Editing a minibinder against an LpdD-like protein

The target is a bacterial LpdD-like chaperone-like domain-containing protein, or possibly one domain of it.

Target sequence: MKRFPIKISKGRFKIEGLVQEIGQDILVSIWGGTHPHIGAVGIAIPRPSLRNPKKWSATSSNFTFVGHKEDTLVKNISEKLAAQLKRNVVVTAGVHWDGMTSREIKTIRNLAQKISDQILKKILLPHR

Starting binder sequence: SEEERRQRYLRFAERVERRQERFERENAGREDDPKVQGVQQSLTIMLLAALAKANGLDYDPNV

The predicted pose of the binder on its target:
Amino acid sequence: MKRFPIKISKGRFKIEGLVQEIGQDILVSIWGGTHPHIGAVGIAIPRPSLRNPKKWSATSSNFTFVGHKEDTLVKNISEKLAAQLKRNVVVTAGVHWDGMTSREIKTIRNLAQKISDQILKKILLPHR
Amino acid sequence: SEEERRQRYLRFAERVERRQERFERENAGREDDPKVQGVQQSLTIMLLAALAKANGLDYDPNV
């Protein structure tokens, strides 16, 4: 499967995305909220963990457009996918809802964790 | 053989996935209960670990 959509929701928060496998590399775009946009880009490459070379981690870099705060989101998703899949990953994200409380911001972060698991499941399942 | 091991992991992953779907149905409406969330997380870890093994990878839930 070279290209597939993703989505997850909780209450009023709906996050959608598109995952593309480009050879061994993975490109993910994620959006949600009242004004779709790109707020940040995260780039990650896999590497062996320094503490245990049989385990894998990732080295990442990210860029956040002025006025946007999705840097943690793209960092976490790109690093997780790169480490778990041993592939280069690029993630863009733009998620914004007006009037979010601190509890709602935590909800969005939890949804982003679940998106990473959904992506992993879809990539790792055999295609039929 | 490697293919036999891969198929064993895929069959186990299918069983875990069916168990997770049943658990979700049985606990519909209780998604915010910490005990339900804990079981869902455990089933997700088991599923991803088995799928990773079938693909020659190792899943680390702490990454």

Nothing here is measured at the bench: the structures and all effects on binding are computed predictions.

1. What does V63I do at the binder's last residue, where valine only grazes target W56, K80, A83 and Q84? The mutant comes out far behind the starting design in the prediction, and the edit is set aside. The model cannot place it reliably on the target. The old contacts do not explain why one extra methylene matters so much.

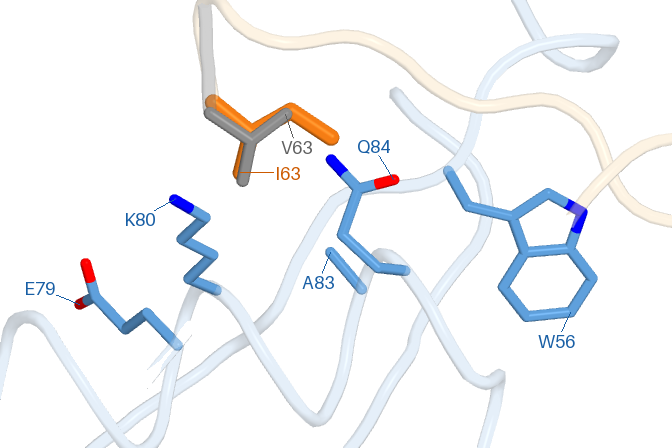
V63I near target W56, K80, A83 and Q84, with the old side chain in gray, the new one in orange and target residues in blue. In every panel, a dashed line is a polar contact in that particular model; a bond that most other predictions lack is treated as absent in the text.

2. What if V63I, at that lightly touching tail position, comes with E24D, at a first-helix glutamate that has no lasting target contact? Predicted binding is improved over the start, and both edits are carried forward. Binder I63 now rests against target Q84, while D24 makes no stable contact. Only E24D separates this mutant from the previous one, so it matters alongside I63, though the contacts do not show why.

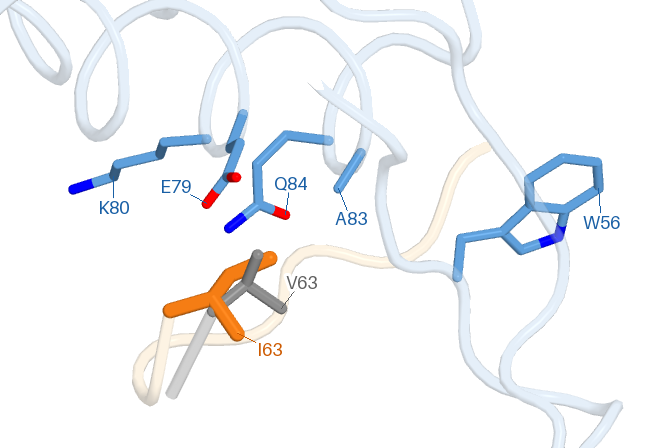
V63I beside target W56, E79, K80, A83 and Q84.

3. How do L48F, N55L and L57K fare together? In the binder's second helix, L48 lies against target D117, L120 and K121, and N55 touches target L124 and hydrogen-bonds to its backbone. Binder L57, in the tail loop, meets target L85 and K86. The result is a large predicted loss against the best design so far, with no dependable binding position. Crowding at 48, a lost polar group at 55 or added charge at 57 could each contribute.

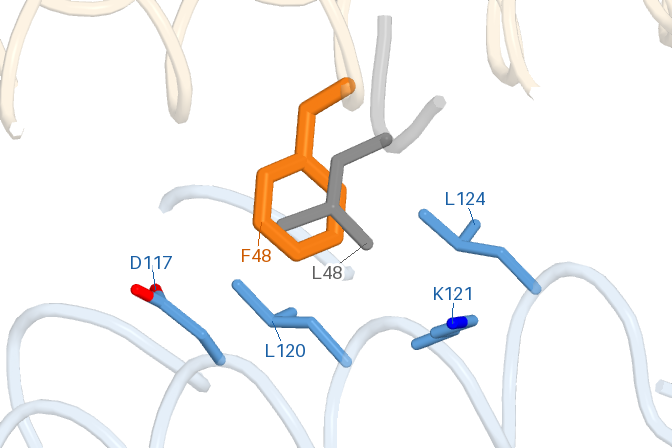
L48F with target D117, L120, K121 and L124.

4. Can arginine stand in for the binder asparagine that touches and hydrogen-bonds to target L124, through N55R alone? Predicted binding is essentially unchanged, so N55 stays. R55 keeps the L124 contact and hydrogen-bonds to the backbones of target I123 and L124, while binder I63 gains contact with target K80. Both asparagine and arginine can donate hydrogen bonds to backbone carbonyls, which may make them interchangeable here.

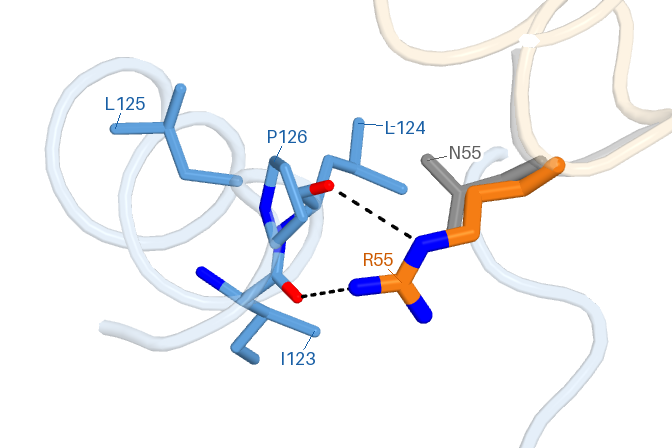
N55R beside target I123, L124, L125 and P126.

5. What happens with L48W, N55I and L57E? These replace the binder's contacts with target D117, L120 and K121 at 48, with L124 at 55, and with L85 and K86 at 57. Predicted affinity decreases sharply, and the model finds no convincing complex. Tryptophan may be too bulky, isoleucine has no side-chain hydrogen-bond donor, and glutamate brings charge near a leucine, but these effects cannot be separated.

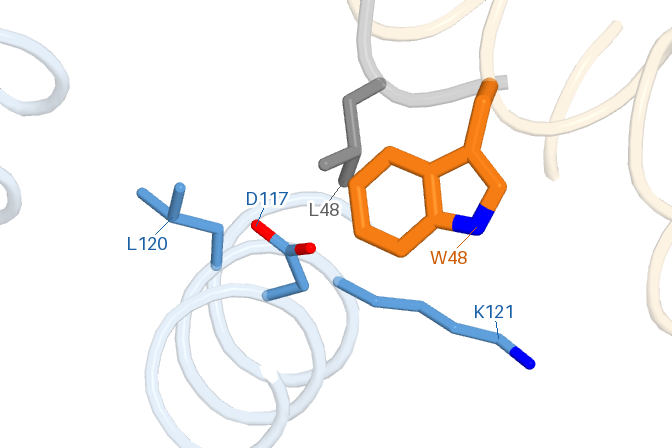
L48W with target D117, L120 and K121.

6. Does Q37E matter, at a glutamine in the binder's second helix with no regular hold on the target? It brings a predicted gain and joins the best design so far. E37 brushes target K114, and binder I63 settles against target K80. Attraction between the new negative charge and nearby lysine is a plausible reason, although no salt bridge appears in this structure.

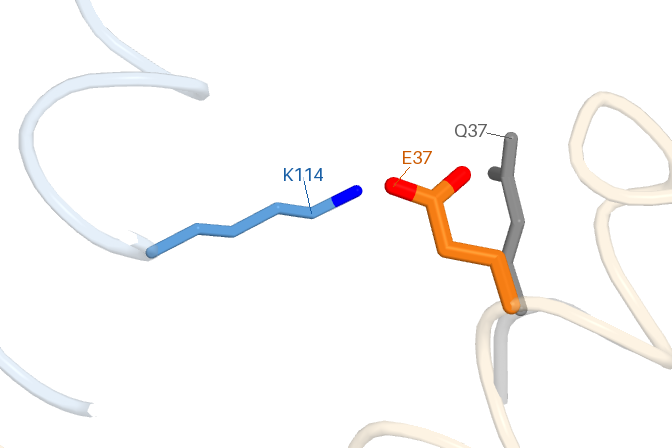
Q37E near target K114.

7. What follows from L51I, L57Y and Y59N? Binder L51, in the second helix, nestles against target K121, L124 and L125, and L57 meets target L85 and K86. Binder Y59, in the tail, lies against target Q84 and L120 and hydrogen-bonds to D117. Predicted binding is greatly reduced, and the mutant's placement is uncertain. Asparagine lacks tyrosine's reach and broad ring, and reshaping both leucines may also spoil the fit.

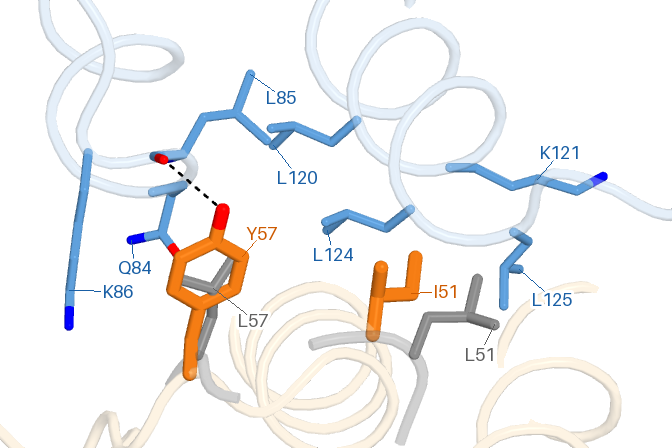
L57Y and L51I among target Q84, L85, K86, L120, K121, L124 and L125.

8. How does the binder respond to L48I, N55D and Y59Q? The old residues contact a shared stretch of target helix: D117, L120 and K121 for L48, L124 for N55, and D117 and L120 for Y59, which also reaches target Q84. This mutant falls far behind in the prediction, without a trustworthy docked structure. Possible causes include isoleucine's different branching, aspartate's inability to donate a hydrogen bond, and the missing aromatic ring.

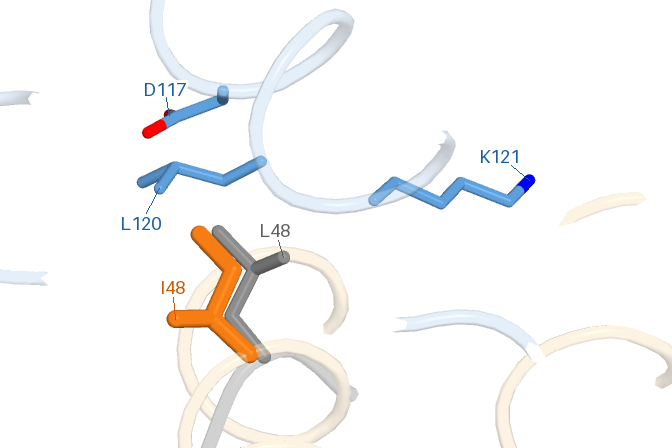
L48I with target D117, L120 and K121, the mutant overlaid on the earlier design's pose.

9. What is the effect of E17F, L47M and I63V? Binder E17, in the first helix, forms a salt bridge with target K121, L47 in the second helix leans on that same lysine, and I63 touches target K80. Together they give a large predicted loss. M47 still contacts K121, but F17 has no stable partner and V63 only skims target K80, A83 and Q84. The lost salt bridge and looser tail are the likeliest explanations.

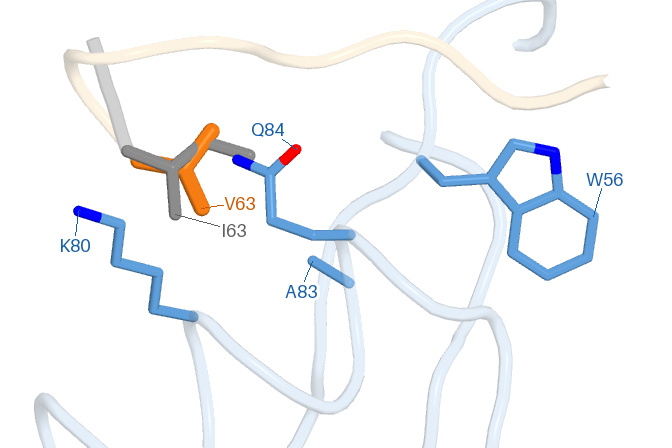
I63V near target W56, K80, A83 and Q84.

10. Where do E37K, L47M and A52G, all in the binder's second helix, leave the design? Beforehand, E37 grazes target K114, L47 rests on K121, and A52 lightly touches L124. Predicted affinity decreases. M47 and G52 keep similar contacts, while K37 loses touch with the target. Binder I63 gains target A83 and Q84, but Y59 comes away from target L120. Reversing the charge near a lysine may hurt, and glycine may loosen the helix.

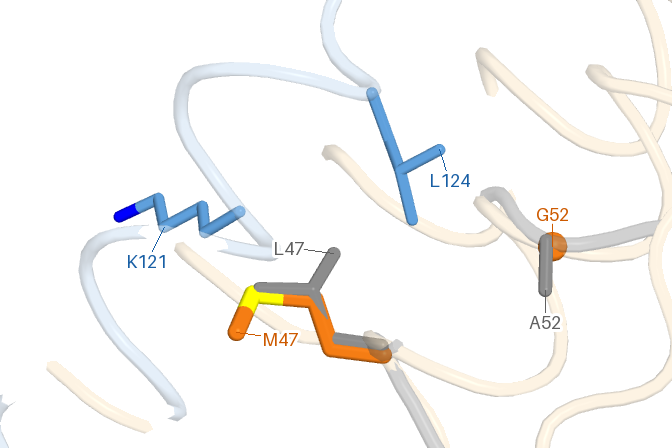
L47M and A52G beside target K121 and L124.

11. What about E17A and N55D, at the binder's salt bridge to target K121 and its hydrogen bond to the target L124 backbone? The pair comes out behind in the prediction. A17 makes no lasting contact, and D55 merely brushes L124. Binder Q20 picks up a hydrogen bond to K121, while binder L51 loses contact with that lysine. The new bond apparently cannot make up for the interactions removed.

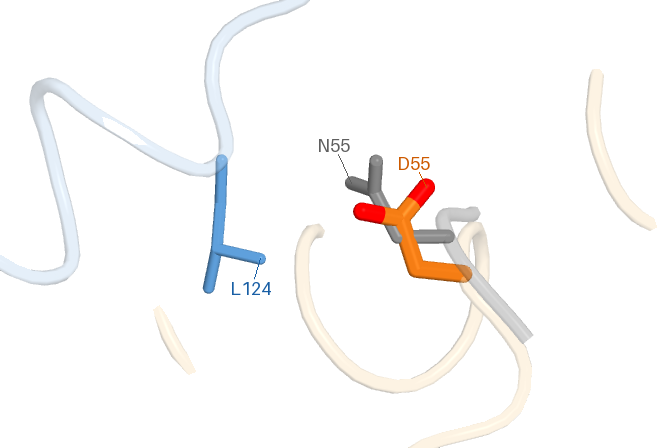
N55D next to target L124.

12. How does the tail take D60L and I63Q, where binder D60 hydrogen-bonds through its backbone to target Q84 and I63 lies against target K80? Predicted binding is much reduced. L60 keeps the backbone bond and adds contact with target W56, A83 and Q84, whereas Q63 only grazes target N76 and K80. Losing the nonpolar end residue may outweigh the new packing, or the aspartate may matter in ways the contacts do not show.

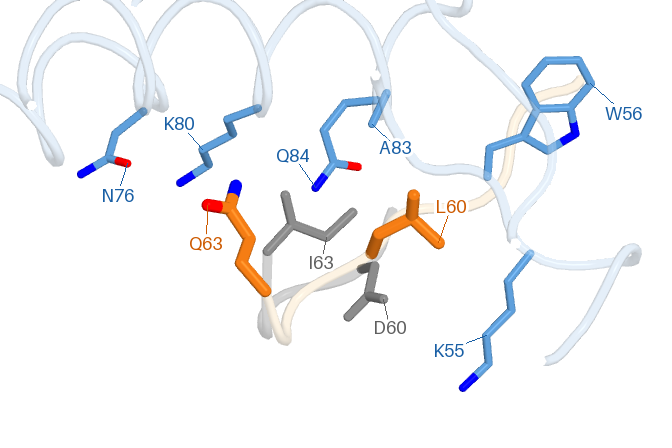
D60L and I63Q among target K55, W56, N76, K80, A83 and Q84.

13. What do E21Q, Q41R and A49K do, at helical binder positions that all lack a persistent target contact? The mutant comes out ahead in the prediction, and all three edits are kept. R41 lightly touches target Q113, while Q21 and K49 remain without partners. Elsewhere, binder E37 forms a salt bridge with target K10, Y59 hydrogen-bonds to target Q113, and the I63 backbone hydrogen-bonds to target K80. The binder may be seated better overall, but this mutant cannot single out an edit.

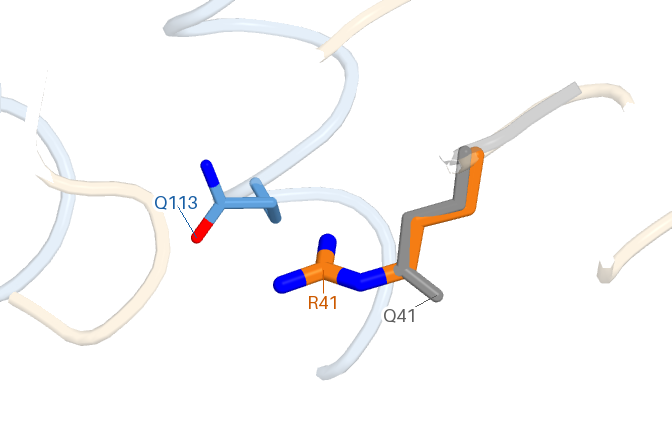
Q41R near target Q113.

14. What comes of R41K, L47E and D60Q? Binder R41 grazes target Q113, L47 lies along target K121, and D60 makes its backbone bond to target Q84. A steep predicted loss follows, and the model cannot settle on a bound arrangement. Glutamate might seem a good partner for K121, but leucine probably serves by covering the lysine's hydrocarbon stem. The other two edits could also be responsible.

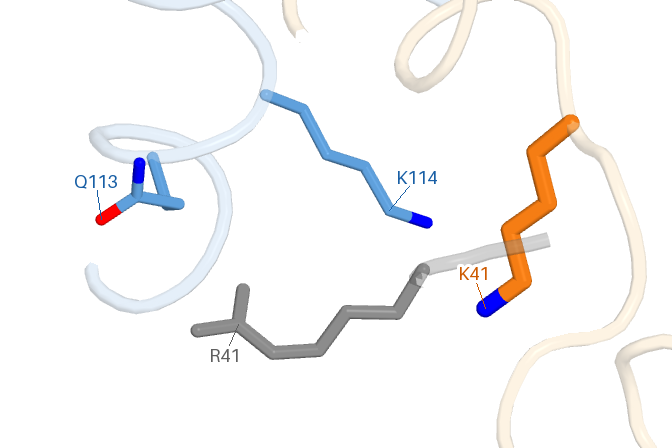
R41K with target Q113 and K114, the mutant overlaid on the earlier design's pose.

15. How do L47F and L51N affect the binder leucines that both touch target K121, with L51 also reaching target L124 and L125? Predicted affinity decreases greatly. F47 contacts K121 and L125, while N51 keeps L124 and L125 but loses K121. The binder also loses its E17 salt bridge to K121, its Y59 bond to target Q113 and its I63 backbone bond to target K80. Polar asparagine probably suits this greasy patch poorly, and the ring may disturb K121.

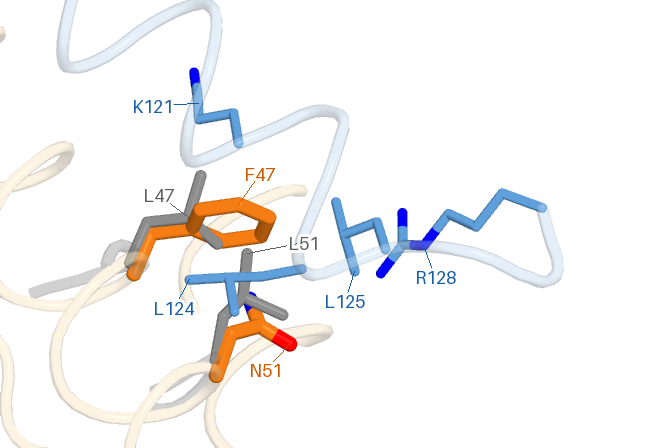
L51N and L47F around target K121, L124, L125 and R128.

16. What changes with R6Y, at a first-helix binder arginine with no consistent target contact, and L47G, at the leucine against target K121? There is a predicted loss. Neither new residue holds on to the target, and binder Y59 loses its hydrogen bond to target Q113. Glycine leaves no side chain to support K121 and tends to weaken helices, making it the likelier cause, though R6Y is not tested separately.

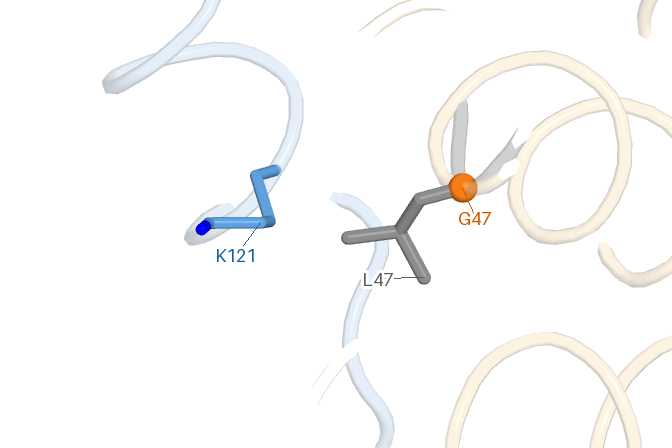
L47G beside target K121.

17. What does R41Q do alone, restoring the original glutamine where the binder's arginine just reaches target Q113? Predicted binding is reduced, so R41 stays. Q41 has no stable contact, binder Y59 loses its bond to Q113, and binder I63 loses both its backbone bond to target K80 and its contact with Q84. This single edit supports a role for R41 in the earlier predicted gain, perhaps through helping to position the tail.

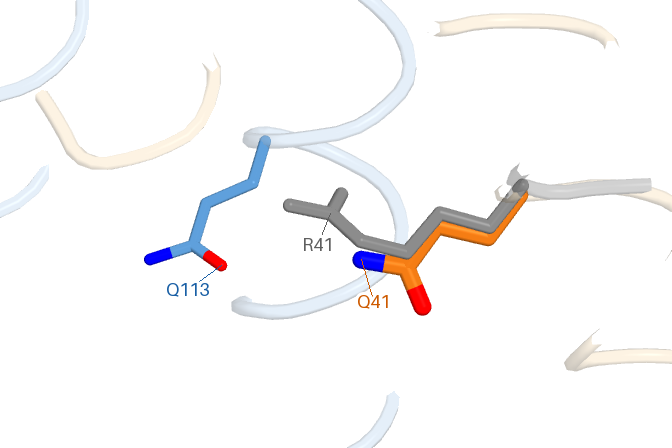
R41Q near target Q113.

The best design overall is mutant 13, which carries E21Q, E24D, Q37E, Q41R, A49K and V63I. It comes out far ahead of the start in the prediction, with a confidently modelled interface.

Final binder sequence: SEEERRQRYLRFAERVERRQQRFDRENAGREDDPKVEGVQRSLTIMLLKALAKANGLDYDPNI

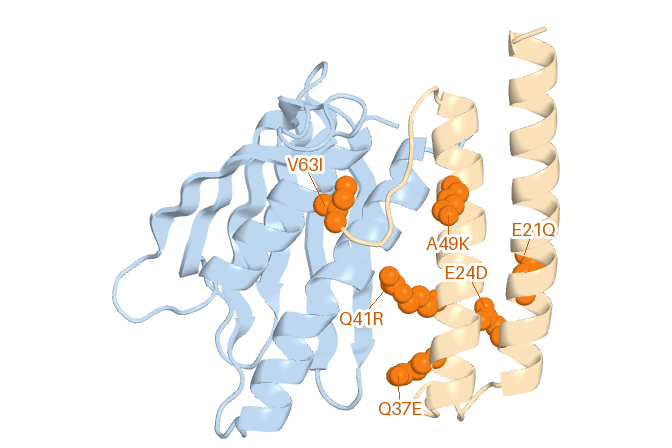
The whole final complex, with the target in pale blue, the binder in pale orange and side chains that differ from the start as orange spheres.

What does this target want from a binder? The predictions favor a nonpolar helical face against target D117, L120, K121, L124 and L125, supplied by binder T44, L47, L48 and L51, with binder L10 meeting target P126. Around it they favor acidic side chains: binder E17 for target K121, and binder D32 and E37 for target K10. Binder position 55 suits a hydrogen-bond donor for the target backbone, either asparagine or arginine, and position 41 does better with arginine than glutamine.

In the binder's tail, the predictions favor L57 against target L85 and K86, Y59 spanning target Q84, Q113, D117 and L120, and D60 with its backbone bond to Q84. Isoleucine at 63 fits against target K80, A83 and Q84, but is favored only in designs that also carry D24.

The predictions argue against reshaping the binder's interface leucines, putting glycine in its second helix, removing its acidic partners for target lysines, or replacing Y59 with a smaller polar residue. These warnings come from combined edits, so they are less certain for any one position. Every predicted gain comes from editing positions with little or no previous target contact while leaving the central contacts in place.